The starting design is a 71-residue minibinder whose two helices lie along a mostly helical target, a bacterial rubrerythrin diiron-binding domain-containing protein.

Target sequence: MTTDNERESLAATFERHADEEGKILAEYRTLAEKMGDSDAGFLVDQILTEEEMHHLLLRTMAKWLRERPSGAGRTIPAQANRDELLRLTQTLRRHEQETINACRSLKAGLPGDDGDLLTTLLDAMALDSEKHHRLLQAVEGMLKP

Starting design: ESEILRKLKAHKANLEDGLEDLRKMKALVGDGSMLGFLTKLLIMEEKSQIKIVNFMIKRAEKREREREREQ

A model of the two together, with the target as the first chain:
Amino acid sequence: MTTDNERESLAATFERHADEEGKILAEYRTLAEKMGDSDAGFLVDQILTEEEMHHLLLRTMAKWLRERPSGAGRTIPAQANRDELLRLTQTLRRHEQETINACRSLKAGLPGDDGDLLTTLLDAMALDSEKHHRLLQAVEGMLKP
Amino acid sequence: ESEILRKLKAHKANLEDGLEDLRKMKALVGDGSMLGFLTKLLIMEEKSQIKIVNFMIKRAEKREREREREQ
């Protein structure tokens, strides 16, 4: 489907974006330090954390694109570890659903004087937990025969 | 305690339980695998959610102290 040339070009693109984000991370870190212990500083800290995860993801995808043609098949965990990993994954999926439900319940009960900031944070947490639930669904699929 | 503060503390406890489960998963998964990467990412995100809940708890506690002074 994708040629070796196309995989290398895509991997190089991910690496260039990761390099650019590394420079942006330094700027976010400086901004967070200047804002200190303020509401805006807390929000910038959360953005910095997301950018660090995005940077790691880009580097990892480039690595996977370059290493897949080496002929290595998918690595499947040992059977004993797979069963325990599956149980943990299923427990974690339930936890993420509980987090989504908690965010919605908390949002509905918010007092009006802090509603915009706390609503924003609860919305962000619910979105992250939906992402985690989807990632864990993929993990569970990898662990099942 | 207000209902909001109680719910926030309960949610924090749930997130901490999730973090413990993720650490168990990390101990079982080898480095350099897709599962190892996903577990590392999930741990980073769980810690971020705990920070957000702690921020909200601090604000809820401050509001309770201010409300009590106004009475």

The binder's first helix runs from the target's L106 to its L85. The second covers a largely hydrophobic strip from the target's W64 past M53 and H132 to L121, ending in salt bridges to target aspartates. Nothing here is measured in a lab: the structures and the verdict on each mutation are computed. Each trial mutates the incumbent, the best design so far, and is compared with it.

Problem: Suppose you are deciding whether to order the K7I, D21Y variant. Is it predicted to bind better or worse than the starting design?

Solution: Worse; predicted binding drops. In the incumbent, K7 hydrogen-bonds to the target's S105 and rests on its L106, while D21 lies against the target's L88 and L92. Isoleucine cannot make that hydrogen bond, and tyrosine needs much more room than aspartate. Either could matter, but the variant has no reliable modelled pose to inspect. Both mutations are dropped.

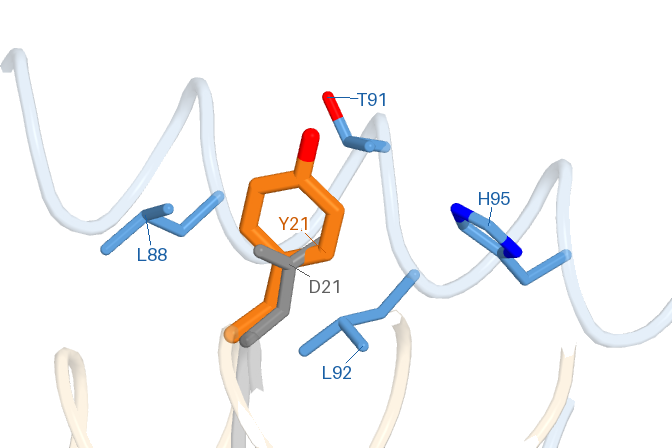
D21Y near the target's L88, T91, L92 and H95, with the old side chain gray, the new one orange and target residues blue. The close-ups each come from a single predicted structure, whose polar contacts are dashed; only those that persist from model to model count as bonds in the text.

Problem: Indicate whether L41F with S48N raises, lowers or preserves predicted binding.

Solution: The pair raises it. F41 keeps the leucine's contact with the target's M53 and also reaches its L135. N48 keeps the serine's hydrogen bond to the target's Q46 and adds packing against its T49. Both larger side chains plausibly fill spare room, though their contributions cannot be separated. This variant becomes the incumbent.

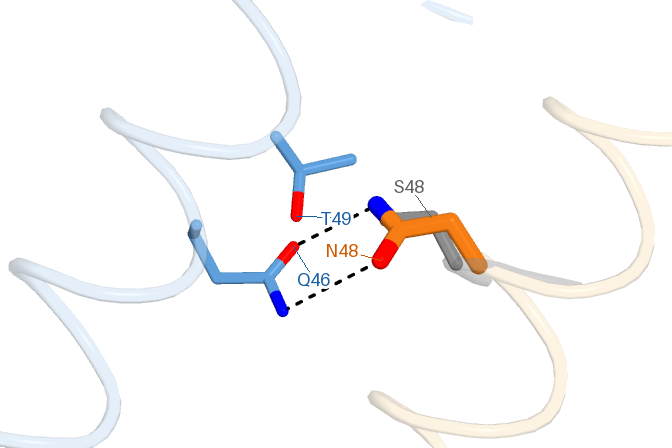
S48N beside the target's Q46 and T49.

Problem: Rate L42A with R63L for predicted binding: helps, hurts or neutral?

Solution: Hurts. The binder's L42 sits against the target's H132, L135 and L136, and R63 forms salt bridges with the target's D113 and D114. Alanine could leave a cavity, and leucine offers the aspartates no charge. The variant cannot be placed with confidence, so these remain inferences, and the incumbent stays.

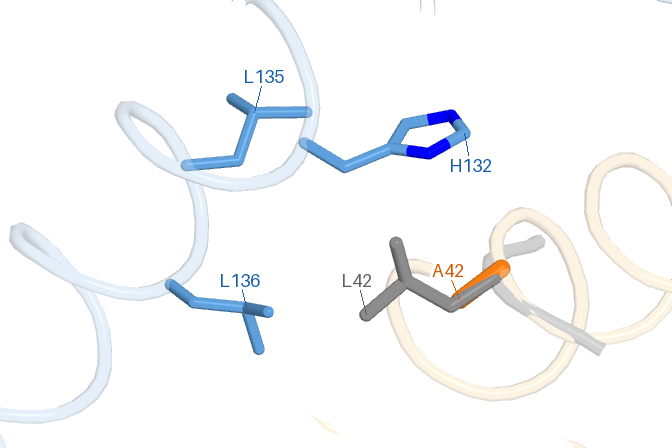
L42A with the target's H132, L135 and L136.

Problem: Does G32A with E45H improve predicted binding?

Solution: No, it is roughly neutral. G32, in a binder loop, only grazes the target's W64, and A32 makes no consistent contact. H45 keeps the glutamate's packing on the target's M53 and H132 and its hydrogen bond to H132. It escapes the like charges of the target's E50 and D128 but gives up a salt bridge to K131, changes that may cancel. Neither mutation is kept.

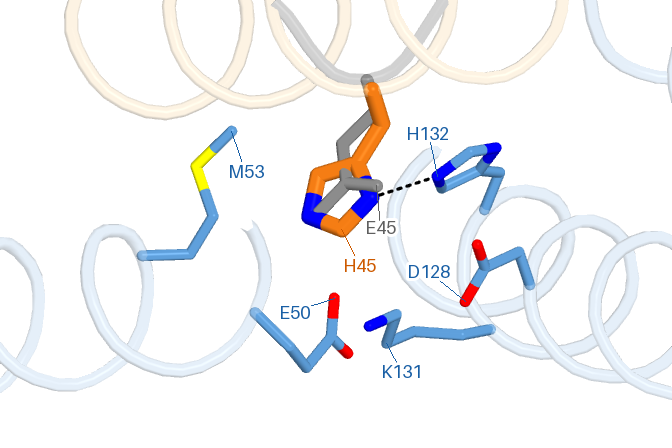
E45H among the target's E50, M53, D128, K131 and H132.

Problem: Would an L22A, R63K variant be expected to bind better or worse than the incumbent?

Solution: Neither; the prediction is about the same. Shortening L22 leaves only a faint contact with the target's L92, and the binder's L42 slips off the target's L135. K63, still positive, preserves the salt bridges to the target's D113 and D114. The full leucine at position 22 seems dispensable in this pairing, but the incumbent is unchanged.

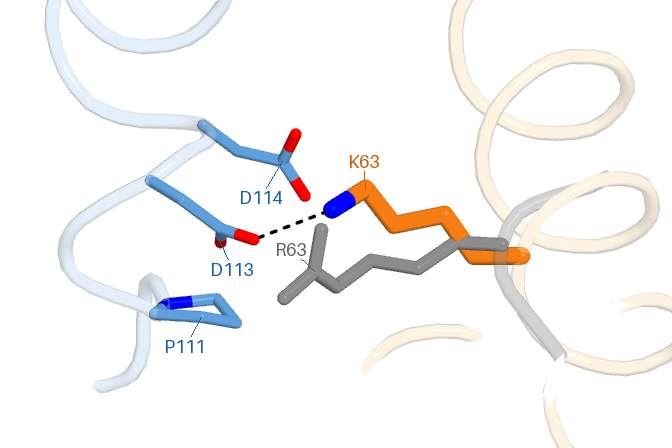
R63K near the target's P111, D113 and D114.

Problem: Do M34P and N48S together raise, lower or preserve predicted binding?

Solution: They lower it. P34 still meets the target's W64 but loses the methionine's contact with its M142, and proline, lacking a backbone NH, can disturb a helix. S48 only brushes the target's Q46 and T49. The binder's F37 gains contact with the target's W64, while its K51 loses a salt bridge to the target's D45. Either mutation could be responsible, and neither is kept.

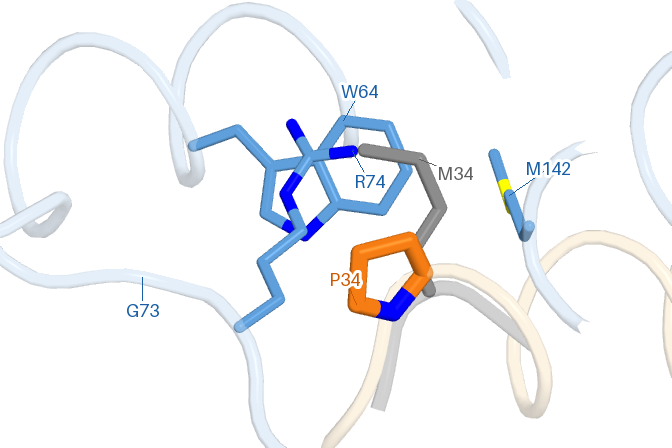
M34P near the target's W64, G73, R74 and M142.

Problem: Rate the predicted effect of I52F with R59W: helps, hurts or neutral?

Solution: Hurts. I52 nestles among the target's F42, Q46, L121 and M125; F52 trades F42 for A124. W59 reaches the target's L118 but gives up the arginine's salt bridges to D39 and D114 and its packing on L117. Even the binder's distant L8 leaves the target's L106, suggesting that the bulky rings shift the fit. The incumbent stands.

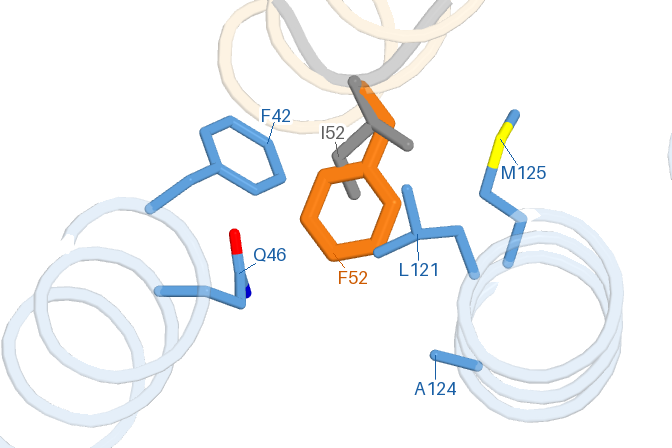
I52F among the target's F42, Q46, L121, A124 and M125.

Problem: Does K7M with M25R improve predicted binding?

Solution: No, it makes predicted binding far worse. M25 lies against the target's L85 and L88, where arginine would bring a charge into greasy surroundings. Methionine at position 7 cannot replace the lysine's hydrogen bond to the target's S105. No trustworthy pose emerges, and the pair is discarded. Both variants lacking K7 fare badly, but each carries another mutation that could explain it.

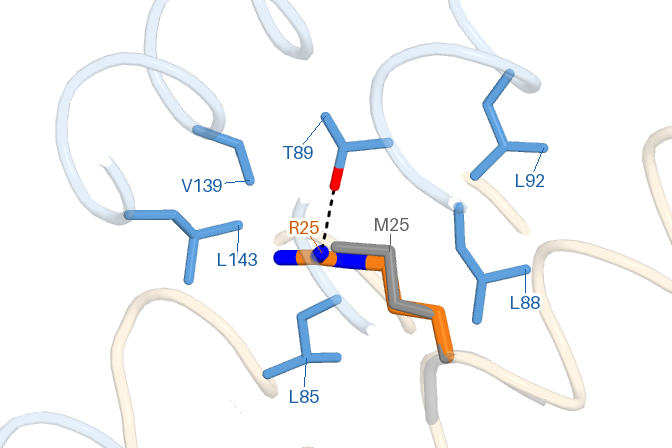
M25R near the target's L85, L88, L92, V139 and L143.

Problem: If you order the Q71R variant, should you expect it to bind better or worse than the incumbent?

Solution: Neither; predicted binding is about the same. This is the binder's C-terminal residue, and neither glutamine nor arginine holds a lasting contact with the target. The added charge apparently has no partner, and Q71 stays.

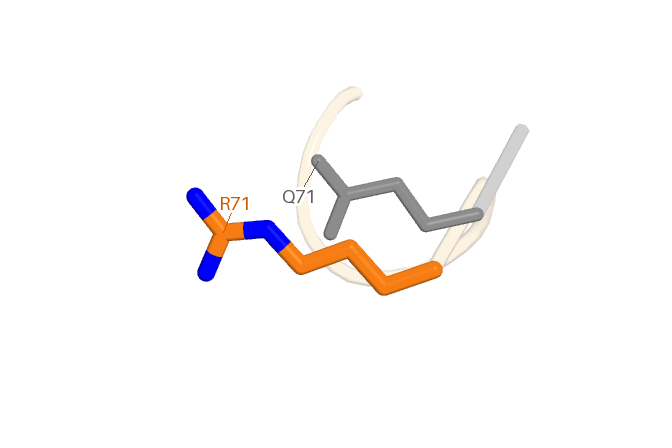
Q71R, with no target residue close enough to be drawn.

Problem: Indicate whether M34Y with L42V raises, lowers or preserves predicted binding.

Solution: The pair lowers it. Y34 touches the target's W64 but not its M142. The shorter V42 keeps the target's L135 and loses H132 and L136, and the binder's nearby E45 loses its hydrogen bond to H132. Both variants that shrink L42 do worse, as do both that replace M34, so either position could account for the drop. The incumbent remains.

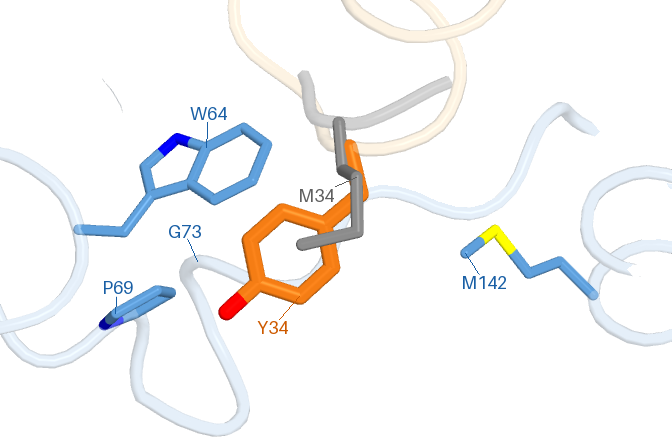
M34Y near the target's W64, P69, G73 and M142.

Problem: Rate H11N for predicted binding: helps, hurts or neutral?

Solution: Helps. Histidine packs against the target's T99 and A102, whereas asparagine keeps only A102. One helical turn along, however, the binder's N14 now rests on the target's H95 and hydrogen-bonds to its backbone and to T99. The smaller residue probably lets the first helix settle. The gain comes even though the binder's R59 and R63 lose salt bridges to the target's D114, and its V53 leaves the target's M125. H11N joins the incumbent.

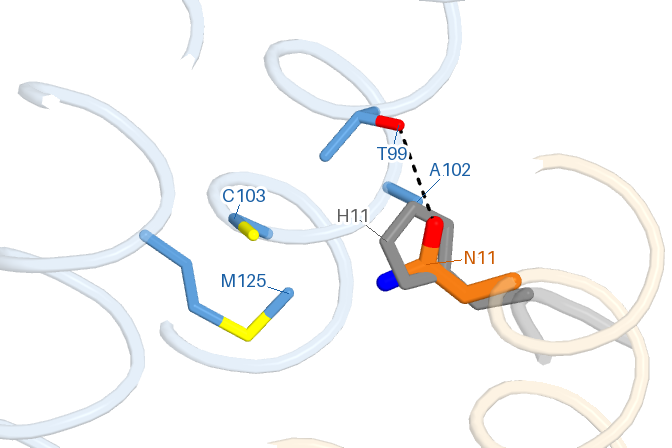
H11N near the target's T99, A102, C103 and M125.

Problem: Does L28F improve predicted binding?

Solution: No, the prediction gets worse. L28 lies against the target's E84 and L85. The ring keeps these and adds the target's N81 and L88, while the binder's R63 regains its salt bridge to D114. The contacts do not explain the drop, a reminder that touching more residues need not mean fitting better. L28 stays.

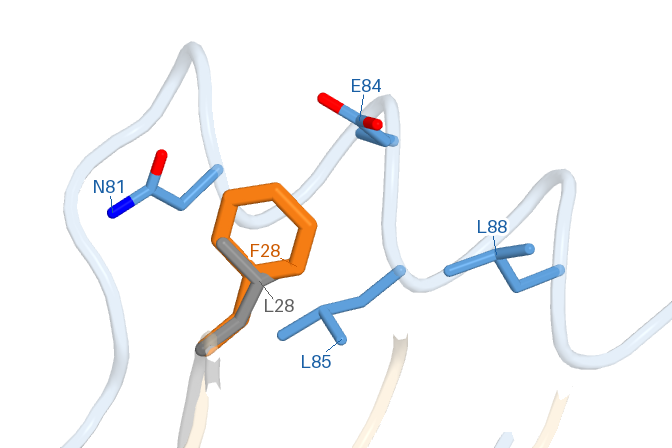
L28F beside the target's N81, E84, L85 and L88.

Problem: Is a D21G, Q49E variant predicted to bind better or worse than the incumbent?

Solution: Neither; it is about the same. G21 retains little of the aspartate's contact with the target's L88 and L92. E49 keeps the hydrogen bond to the target's S129 and gains one to H132, but loses the glutamine's packing and backbone hydrogen bond at M125. It also brings a negative charge near the target's E96 and D128. Gains and losses may balance, and neither mutation is carried forward.

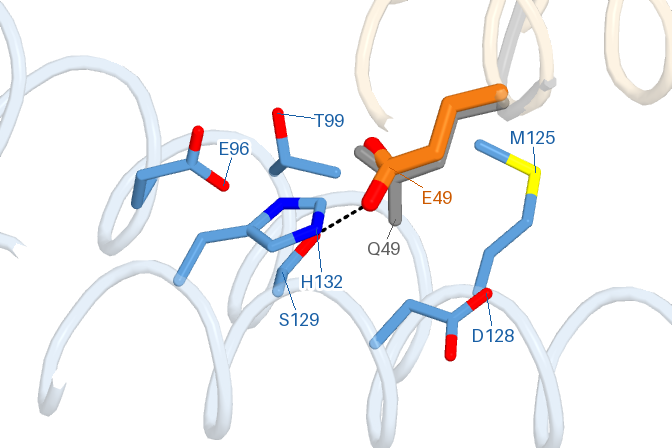
Q49E among the target's E96, M125, D128, S129 and H132.

Problem: Does N48R raise, lower or preserve predicted binding?

Solution: It preserves it. Arginine still lies against the target's T49 but exchanges the hydrogen bond with Q46 for a salt bridge to D128, close to the like charge of the target's K131. The binder's K51 also loses its salt bridge to the target's D45. This looks like an even trade, and N48 remains.

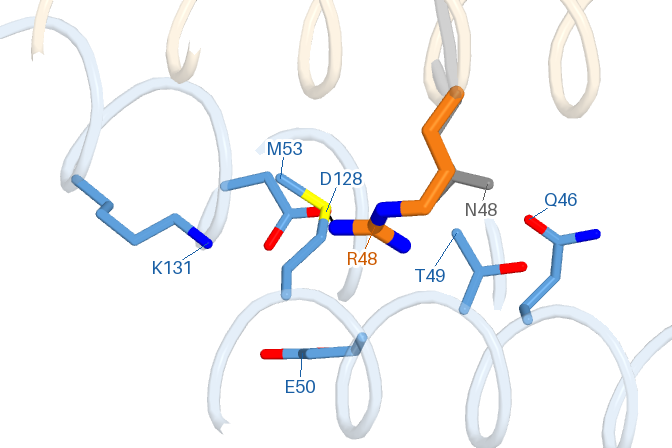
N48R near the target's Q46, T49, D128 and K131.

Problem: Rate the predicted effect of D17T: helps, hurts or neutral?

Solution: Neutral. Threonine settles against the target's H95, which aspartate only skims, and the binder's D21 gains a hydrogen bond to that histidine. Meanwhile the binder's M34 loses the target's M142, so that contact appears not to be essential. The incumbent keeps D17.

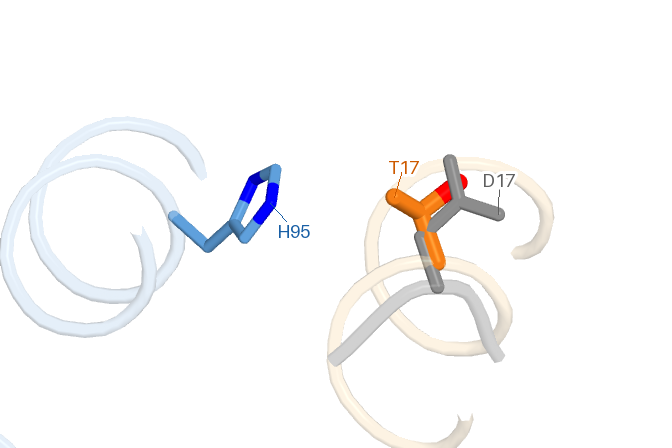
D17T beside the target's H95.

Problem: Does F37M improve predicted binding?

Solution: No, it is roughly neutral. F37 covers the target's L56, L57 and T60, while M37 touches T60 and K63. The binder's F41 picks up the target's L57, perhaps compensating, and its V53 returns to the target's M125 as its M34 leaves M142. The patch seems to accept a flexible hydrophobic chain as well as a ring. F37 stays.

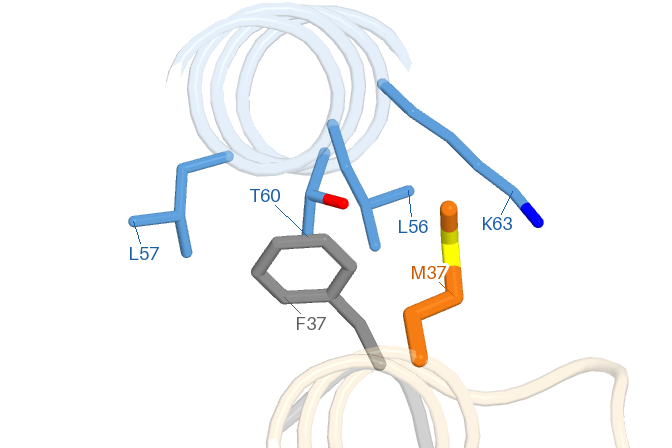
F37M near the target's L56, L57, T60 and K63.

Problem: You are weighing an order for the I4F, G18A variant. Is it predicted to bind better or worse than the incumbent?

Solution: Better; predicted binding improves. I4 hardly reaches the target's L106 and L110, whereas F4 packs against both and extends to P111 and L118. A18 turns the glycine's glancing contact with the target's H95 into packing, and alanine also favors a helix. Either or both may supply the gain, and both are kept.

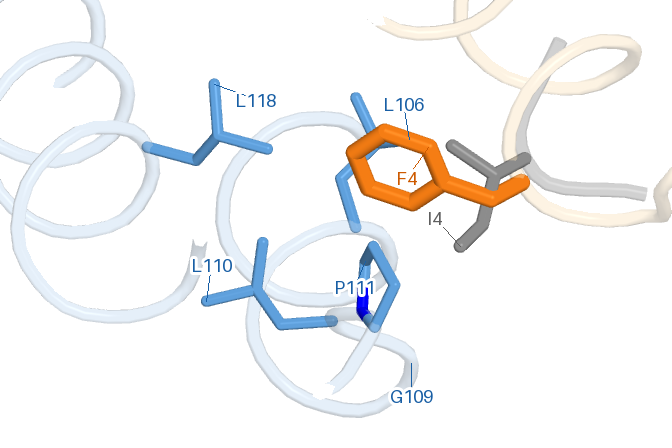
I4F among the target's L106, G109, L110, P111 and L118.

The best design overall carries I4F, H11N, G18A, L41F and S48N. It has a confidently modelled interface and is predicted to bind far better than the start.

Final design: ESEFLRKLKANKANLEDALEDLRKMKALVGDGSMLGFLTKFLIMEEKNQIKIVNFMIKRAEKREREREREQ

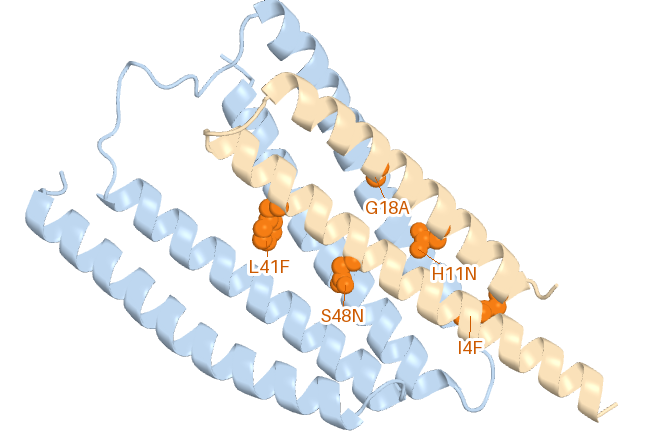
The final complex, with the target pale blue, the binder pale orange and side chains that differ from the start as orange spheres.

For this target, the predictions favor hydrophobic packing along both binder helices, sized to each site. On the first, they favor F4 against the target's L106 to L118 patch, a compact N11 with N14 hydrogen-bonding to the target's H95 and T99, and A18 against H95. They also favor retaining K7 near the target's S105, and M25 and L28 against its L85.

On the second helix, they favor M34 by the target's W64, phenylalanine or methionine at 37, F41 and L42 around the target's L135, a long enough polar residue at 48, I52 against the target's F42, and R59 facing its aspartates. The binder's L35, L38, F55 and M56 extend the hydrophobic face but are untested.

The predictions argue against phenylalanine at 28 and, less certainly because these mutations come in pairs, against charge at 25, proline or tyrosine at 34, shrinking 42, large rings at 21, 52 or 59, and removing the positive charge at 7 or 63. Rearranging charges at 45, 48 and 49, or adding one at the tail, brings no predicted gain.